How can a nanobody hold a surface where greasy side chains lie among charged groups and exposed backbone? It must cover the first without stranding the others away from water. That is the problem posed by this site on mitochondrial glutaredoxin-2 from Brachycera.

Target: MGSVVSQLPKASIVDMSSPQAVFVQNTLKQHKVVIFSKSSCPYCSMAKDQFKKLNVPYHVVELDQRNDCSDIQNVLGEMTGARTVPRCFIDGTFIGGGTDVKKMYETGALQKYFN

Starting nanobody: QVQLVETGGGLVQTGGSLRLSCKASGRILLNIIMGWFRQAPGKERDFVAKIMWFLGTTTYADSVKGRFTISRDNASNMVYLLMNNLKPEDTAVYYCAARRNGPNLTDTPSSFAYWGQGTQVTVSS

Predicted structure:
Amino acid sequence: MGSVVSQLPKASIVDMSSPQAVFVQNTLKQHKVVIFSKSSCPYCSMAKDQFKKLNVPYHVVELDQRNDCSDIQNVLGEMTGARTVPRCFIDGTFIGGGTDVKKMYETGALQKYFN
Amino acid sequence: QVQLVETGGGLVQTGGSLRLSCKASGRILLNIIMGWFRQAPGKERDFVAKIMWFLGTTTYADSVKGRFTISRDNASNMVYLLMNNLKPEDTAVYYCAARRNGPNLTDTPSSFAYWGQGTQVTVSS
């Protein structure tokens, strides 16, 4: 198979059975709002603030407080196209990073997930 | 990158059952959503069902809830549509489709990037 058929590097393939893939899967099934975050990240705080303003529950996974941070970021990278934080999800759907969530709040799109 | 091939269509009597299969070849990304659409003669493609590949979460059009079941098998890269209690109005070409998981609140054909060639389902009275 040539390079045209193999458009994604094999290193980006994530084992769905890995503990980190299972952790992400279970976390997304257990909580309506999930923010994968790093504790000192300003964009992560920006995302959290939007849900706080809506007075809705949001579950935070602080990746920088975990020994498997990089492995979880690999799962998130495969799921969302980027390893960066925050990675925000509602009802298992990736909705964006911090600025995306803020823009959704400003346009009223974010609020529609909670009626 | 993802190629989809449907099988399992055919002629069935009202009240009968059919199971459609969709073989996905190529690389299945964790962030993909697989679905089924159908197109009756002279009509546009309508959403039937979808499944989030990673989570297994399913969504159905109101017209098929309780009668149709979507499922997937990670090991074989298969998506299935089990259709029970079929009615003449279910007659259509059924298409397997795929899209990325993302902030899209609509289940329209334009939201899906990859399509199979379709398989005909005909429900006779």

All structures and binding effects here are computed, so treat them as plausible guesses rather than measurements. Numbering is sequential along each chain, not an antibody scheme. Every edit is made in the binder, on the best design so far, called the baseline.

Initially, binder L30 in CDR1 lies against target V14, M16, E78 and M79. In CDR2, F54 and L55 meet the target helix around Q25, while P103 in CDR3 rests on target I95.

Could L105P cost the binder some of its grip?

Prediction: No, the grip stays about the same. Neither residue makes lasting target contact from this CDR3 position. Binder R27 loses its salt bridge to target E78 and its hydrogen bond to target S12, at no evident net cost. The baseline stands.

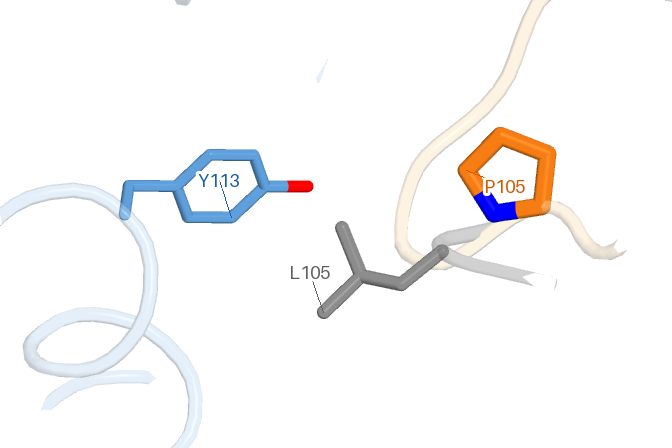
L105P near target Y113, with the old side chain gray, the new one orange and the target blue. In every panel, a dashed line is a polar contact in that particular model; only those that persist from model to model count as bonds in the text.

Is the R27I, N31M, L105F variant likely to gain or lose affinity?

Prediction: Likely to lose it, so the edits are dropped. No reliable pose emerges. In the baseline, R27 pairs with target E78 and N31 hydrogen-bonds to the backbone of target M79. Nonpolar replacements can do neither, which may contribute.

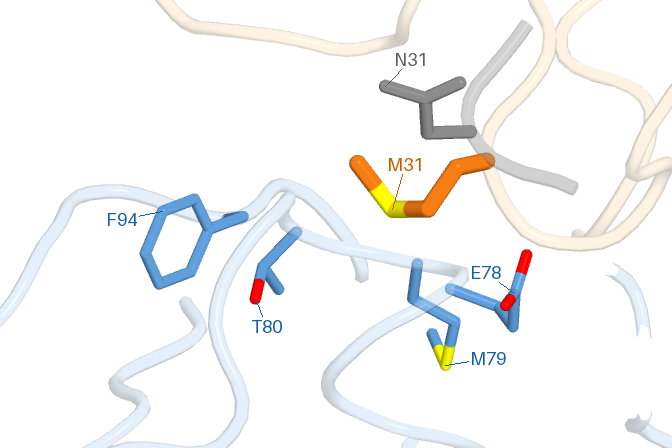
N31M with target E78, M79, T80 and F94.

Do M52L, W53V and S111A weaken or strengthen the association?

Prediction: They weaken it, leave the pose uncertain and are discarded. Baseline M52 grazes target D91, G92 and T93, W53 leans on target M16, and S111 has no steady partner. No single edit can be blamed.

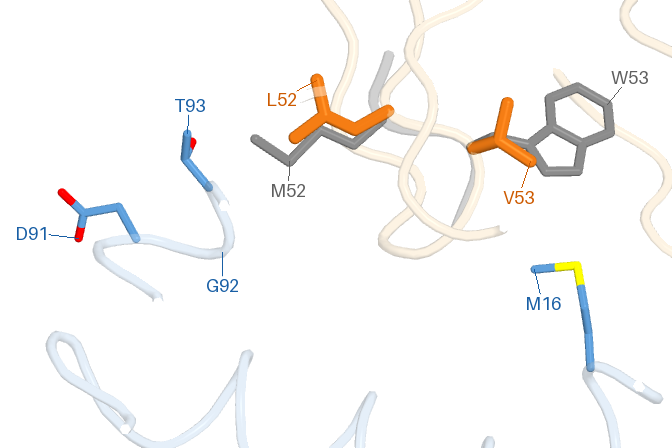
M52L and W53V with target M16, D91, G92 and T93.

R100Q with L105P: keep or toss, binding-wise?

Prediction: Keep; binding improves, and both enter the baseline. Neither CDR3 position holds the target before or after, and R27 loses its bond to target S12, so contacts do not explain the gain. Since L105P alone is neutral, R100Q appears to matter, at least alongside it.

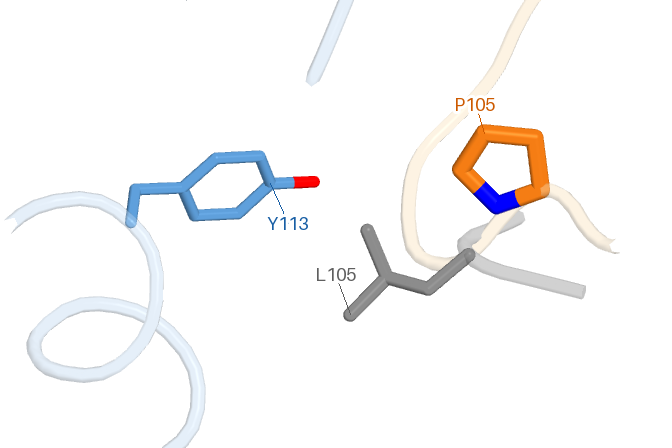
L105P near target Y113.

Do I28P, F54M and P103G sacrifice binding strength?

Prediction: Yes, a great deal, and the baseline stands. No dependable pose remains. Beforehand, I28 touches target A11, F54 nestles among target A21, V24, Q25, V75 and M79, and P103 covers target I95. Losing the aromatic ring or altering loop stiffness could be responsible.

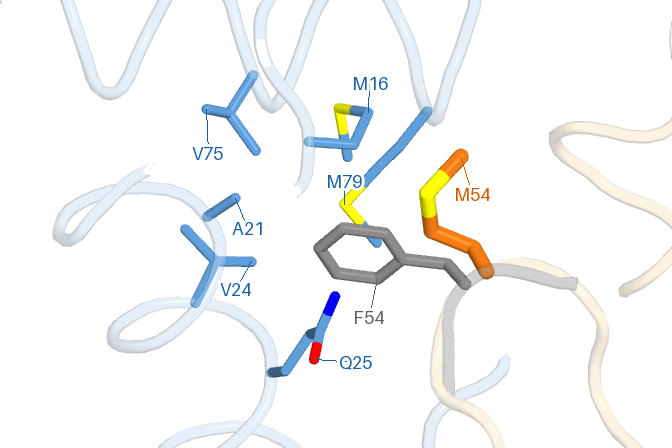
F54M with target M16, A21, V24, Q25, V75 and M79.

Could L29P, N104P and T108S loosen the binder's grip?

Prediction: Yes, it loosens, and none is kept. L29 sits against target G81, whereas proline only skims target E78. Position 104 loses its light touch on target Y113, position 108 stays unengaged, and framework N74 leaves target M16. Thinner packing is a plausible cause.

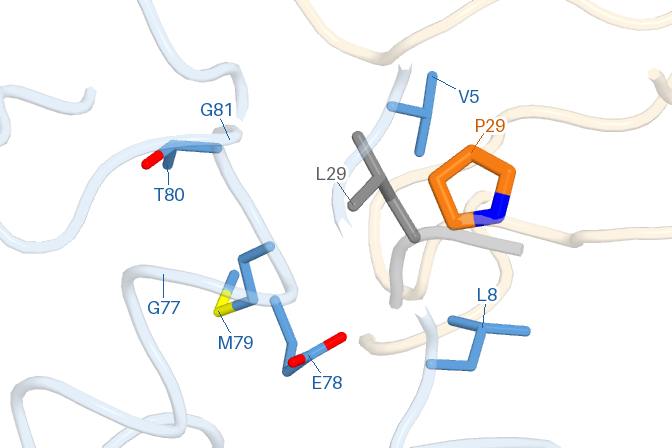
L29P with target E78, M79, T80 and G81.

Is N31F likely to raise or lower affinity?

Prediction: Likely to lower it, so N31 stays. The ring retains contact with target M79 and adds target F89, but binder L55 slips off target K29. A small polar residue may suit this spot, close to target backbone, better than a bulky one.

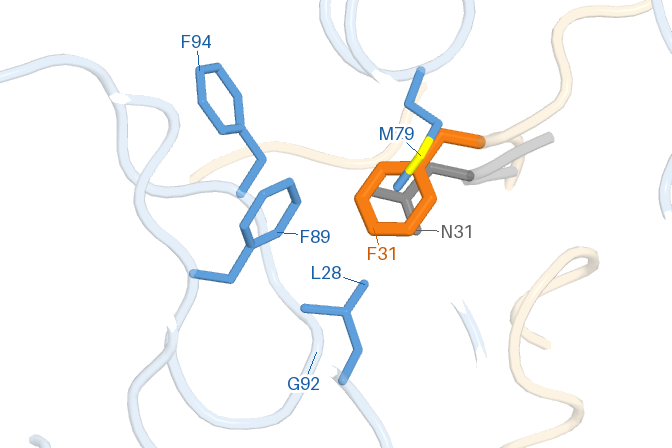
N31F with target L28, M79, F89, G92 and F94.

Does I28S with L30F weaken or strengthen the association?

Prediction: It weakens it sharply and is rejected. The binder can no longer be placed reliably. Baseline I28 meets target A11, and L30 fits against target V14, M16, E78 and M79, bonding backbone to backbone with E78. Phenylalanine may crowd that fit, while serine offers less nonpolar surface.

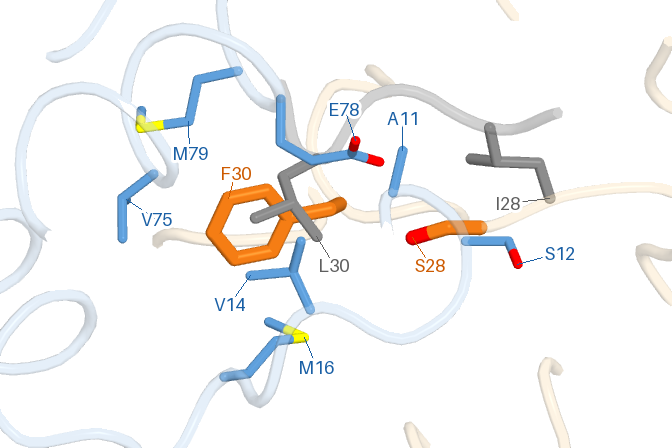
L30F and I28S with target A11, V14, M16, E78 and M79.

T106F: keep or toss?

Prediction: Keep; binding improves, giving a new baseline. Threonine has no steady partner, while the ring brushes target K112. Binder P105 now lies on target Y113, and N31 gains a backbone hydrogen bond with target M79, so the benefit may be largely indirect.

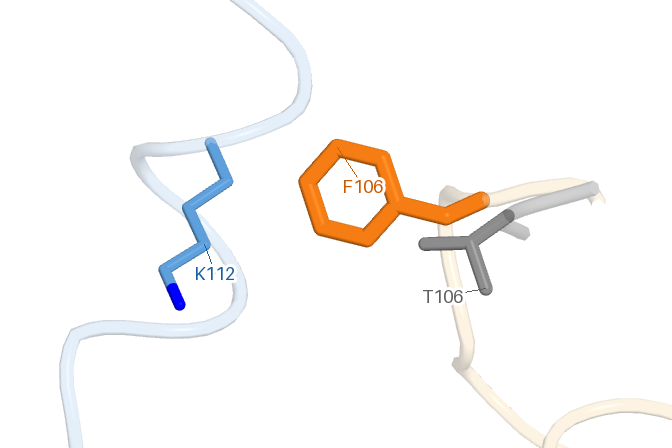
T106F near target K112, with the old binder laid onto the new pose.

Do I28T, G102N and P103Y sacrifice binding strength?

Prediction: Yes, heavily, and all are dropped. Position 28 stays unengaged, N102 grazes target T93 and F94, and Y103 keeps target I95 and bonds to the F94 backbone but gives up target M104 and Y113. The pose shifts: despite some new CDR1 contacts, L29 leaves target T80 and G81, and L30 loses its bond to target E78. Added bulk may displace the binder.

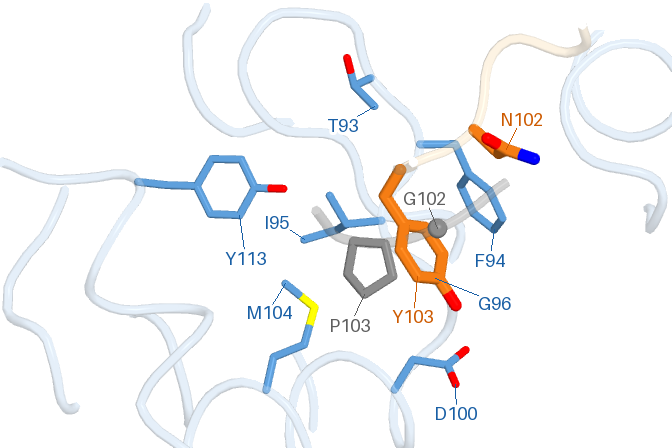
P103Y and G102N with target T93, F94, I95, M104 and Y113.

Could L30D with G102W cost the binder some grip?

Prediction: Yes, much of it, so the baseline stands. No trustworthy pose results. Aspartate would put a negative charge where leucine meets target M79 and acidic E78, and tryptophan may not fit where glycine skims target T93, F94 and I95.

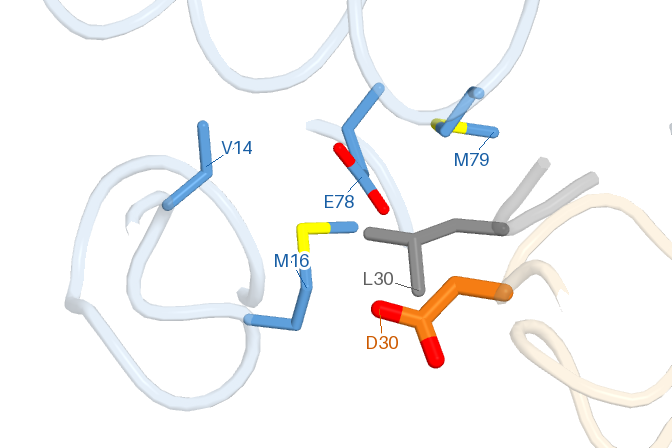
L30D with target V14, M16, E78 and M79.

Is the S111A variant likely to gain or lose affinity?

Prediction: Likely neither; affinity probably holds. Neither serine nor alanine engages the target from this part of CDR3, and the baseline is unchanged.

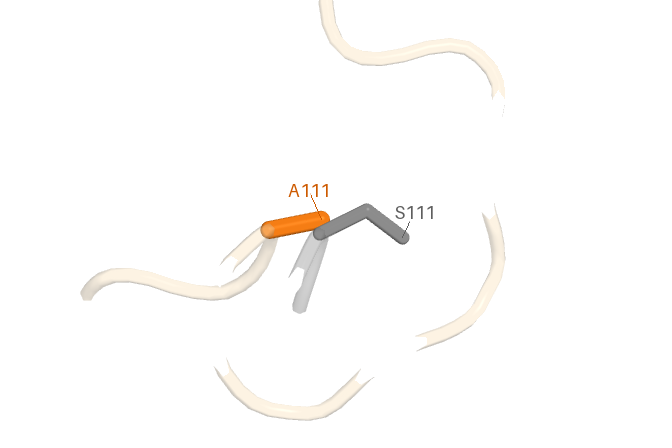
S111A, with no target residue close enough to draw.

Does T108E with S111A weaken or strengthen the association?

Prediction: It strengthens it, and both join the baseline. Neither position contacts the target before or after, although N31 gains a hydrogen bond to the backbone of target G92. The neutral result for S111A alone points to T108E or the pairing, by an unclear mechanism.

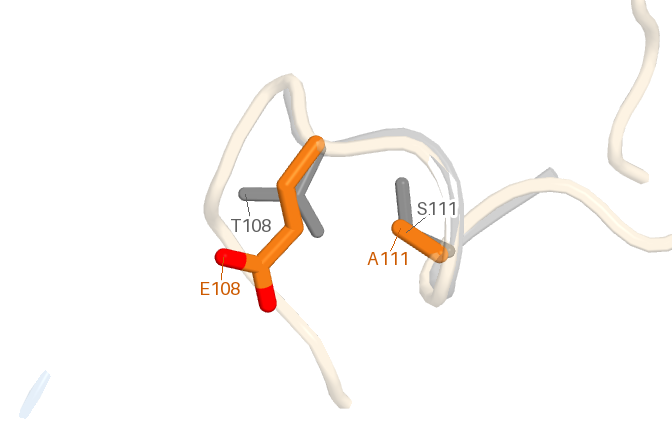
T108E and S111A, with no target residue close enough to draw.

M52L with N101Y: keep or toss?

Prediction: Toss; binding worsens. Position 52 still meets target G92, and position 101 target F94. The losses lie elsewhere: L30 leaves target V14, and F54 loses target A21 and its hydrogen bond to target Q25, suggesting a poorer seat overall.

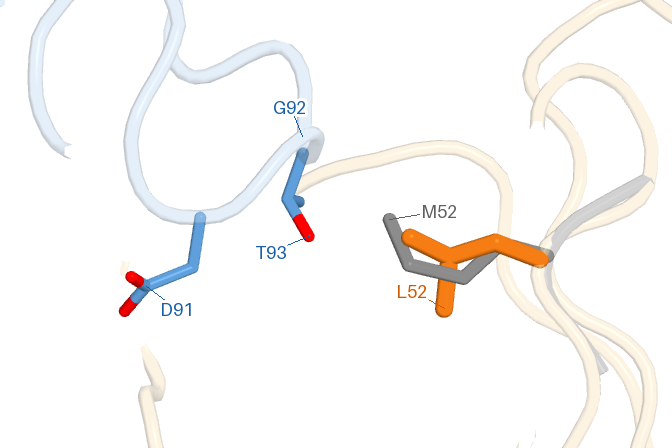
M52L with target D91, G92 and T93.

Does M52L alone sacrifice binding strength?

Prediction: Yes, strength is sacrificed, and the baseline stands. Leucine touches target G92 as methionine does, but the pose shifts and N31 loses its bond to that residue. The branched side chain may adapt less readily in this setting.

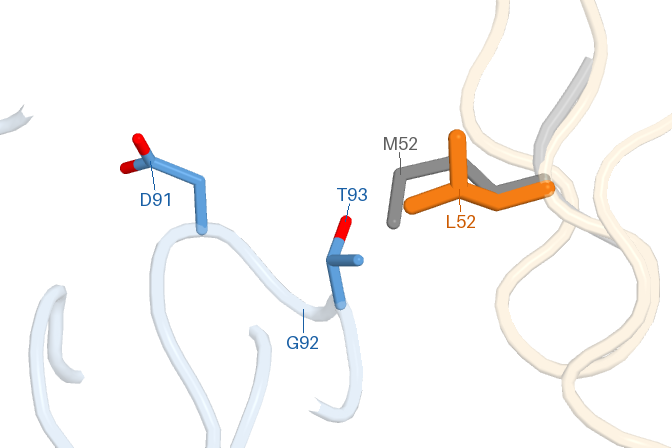
M52L beside target D91, G92 and T93.

Could L55D loosen the binder's grip?

Prediction: Yes, severely, so L55 stays. Leucine lies along target Q25, L28 and K29, with its backbone bonded to K29, while the variant finds no convincing pose. Burying a carboxylate here probably costs more than the nearby lysine repays.

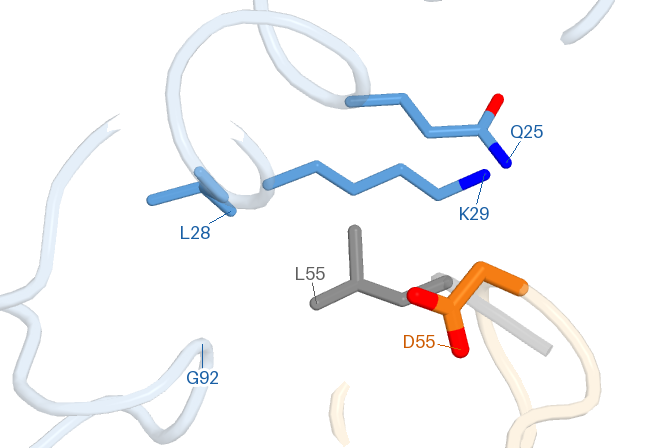
L55D with target Q25, L28, K29 and G92.

Is the M52L, W53V, G102Q variant likely to gain or lose affinity?

Prediction: Likely to gain it, and all are kept. L52 reaches target T93 as well as G92. V53, like the baseline tryptophan, has no steady partner, and Q102 gives up glycine's faint contacts. N31 moves its hydrogen bond from target G92 to M79, N101 bonds to target T80, and P103 settles on target I95, though L29 and L30 shed some packing. Since M52L alone hurts, the gain seems to depend on its companions.

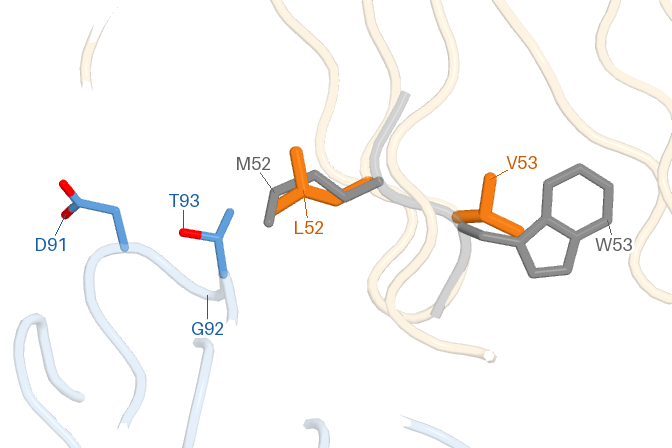
M52L and W53V with target D91, G92 and T93.

The best design carries M52L, W53V, R100Q, G102Q, L105P, T106F, T108E and S111A. It is predicted to bind far better than the start, with a confidently modelled interface.

Final sequence: QVQLVETGGGLVQTGGSLRLSCKASGRILLNIIMGWFRQAPGKERDFVAKILVFLGTTTYADSVKGRFTISRDNASNMVYLLMNNLKPEDTAVYYCAARQNQPNPFDEPSAFAYWGQGTQVTVSS

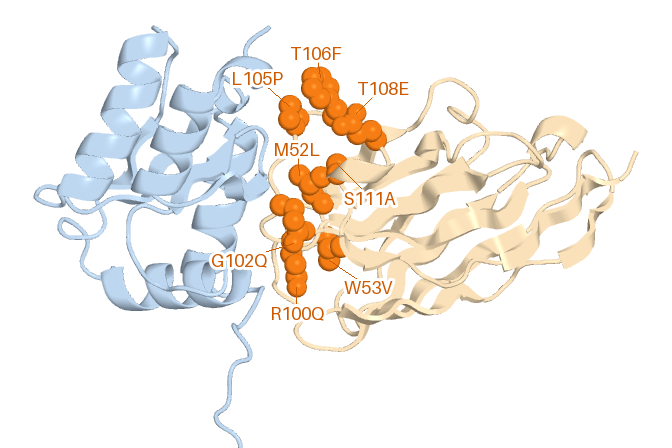
The final complex, with the target pale blue, the binder pale orange and side chains that differ from the start as orange spheres.

What does this target want from a binder? The predictions favor a nonpolar core: L30 against target M16, E78 and M79, aromatic F54 against target M16, V24, Q25 and M79, and L55 along target Q25, L28 and K29. They favor small polar residues at 31 and 101, where asparagines bond to the target backbone at M79 and T80. In CDR3, compact P103 covers target I95 and M104, while P105 and F106 add nonpolar contact around target K112 and Y113.

Designs fare worse with aspartate at 55 or phenylalanine at 31, and in combinations that replace L30, F54 or P103. Positions outside the interface, such as 100 and 108, deserve attention, and an edit like M52L is best judged together with the residues around it.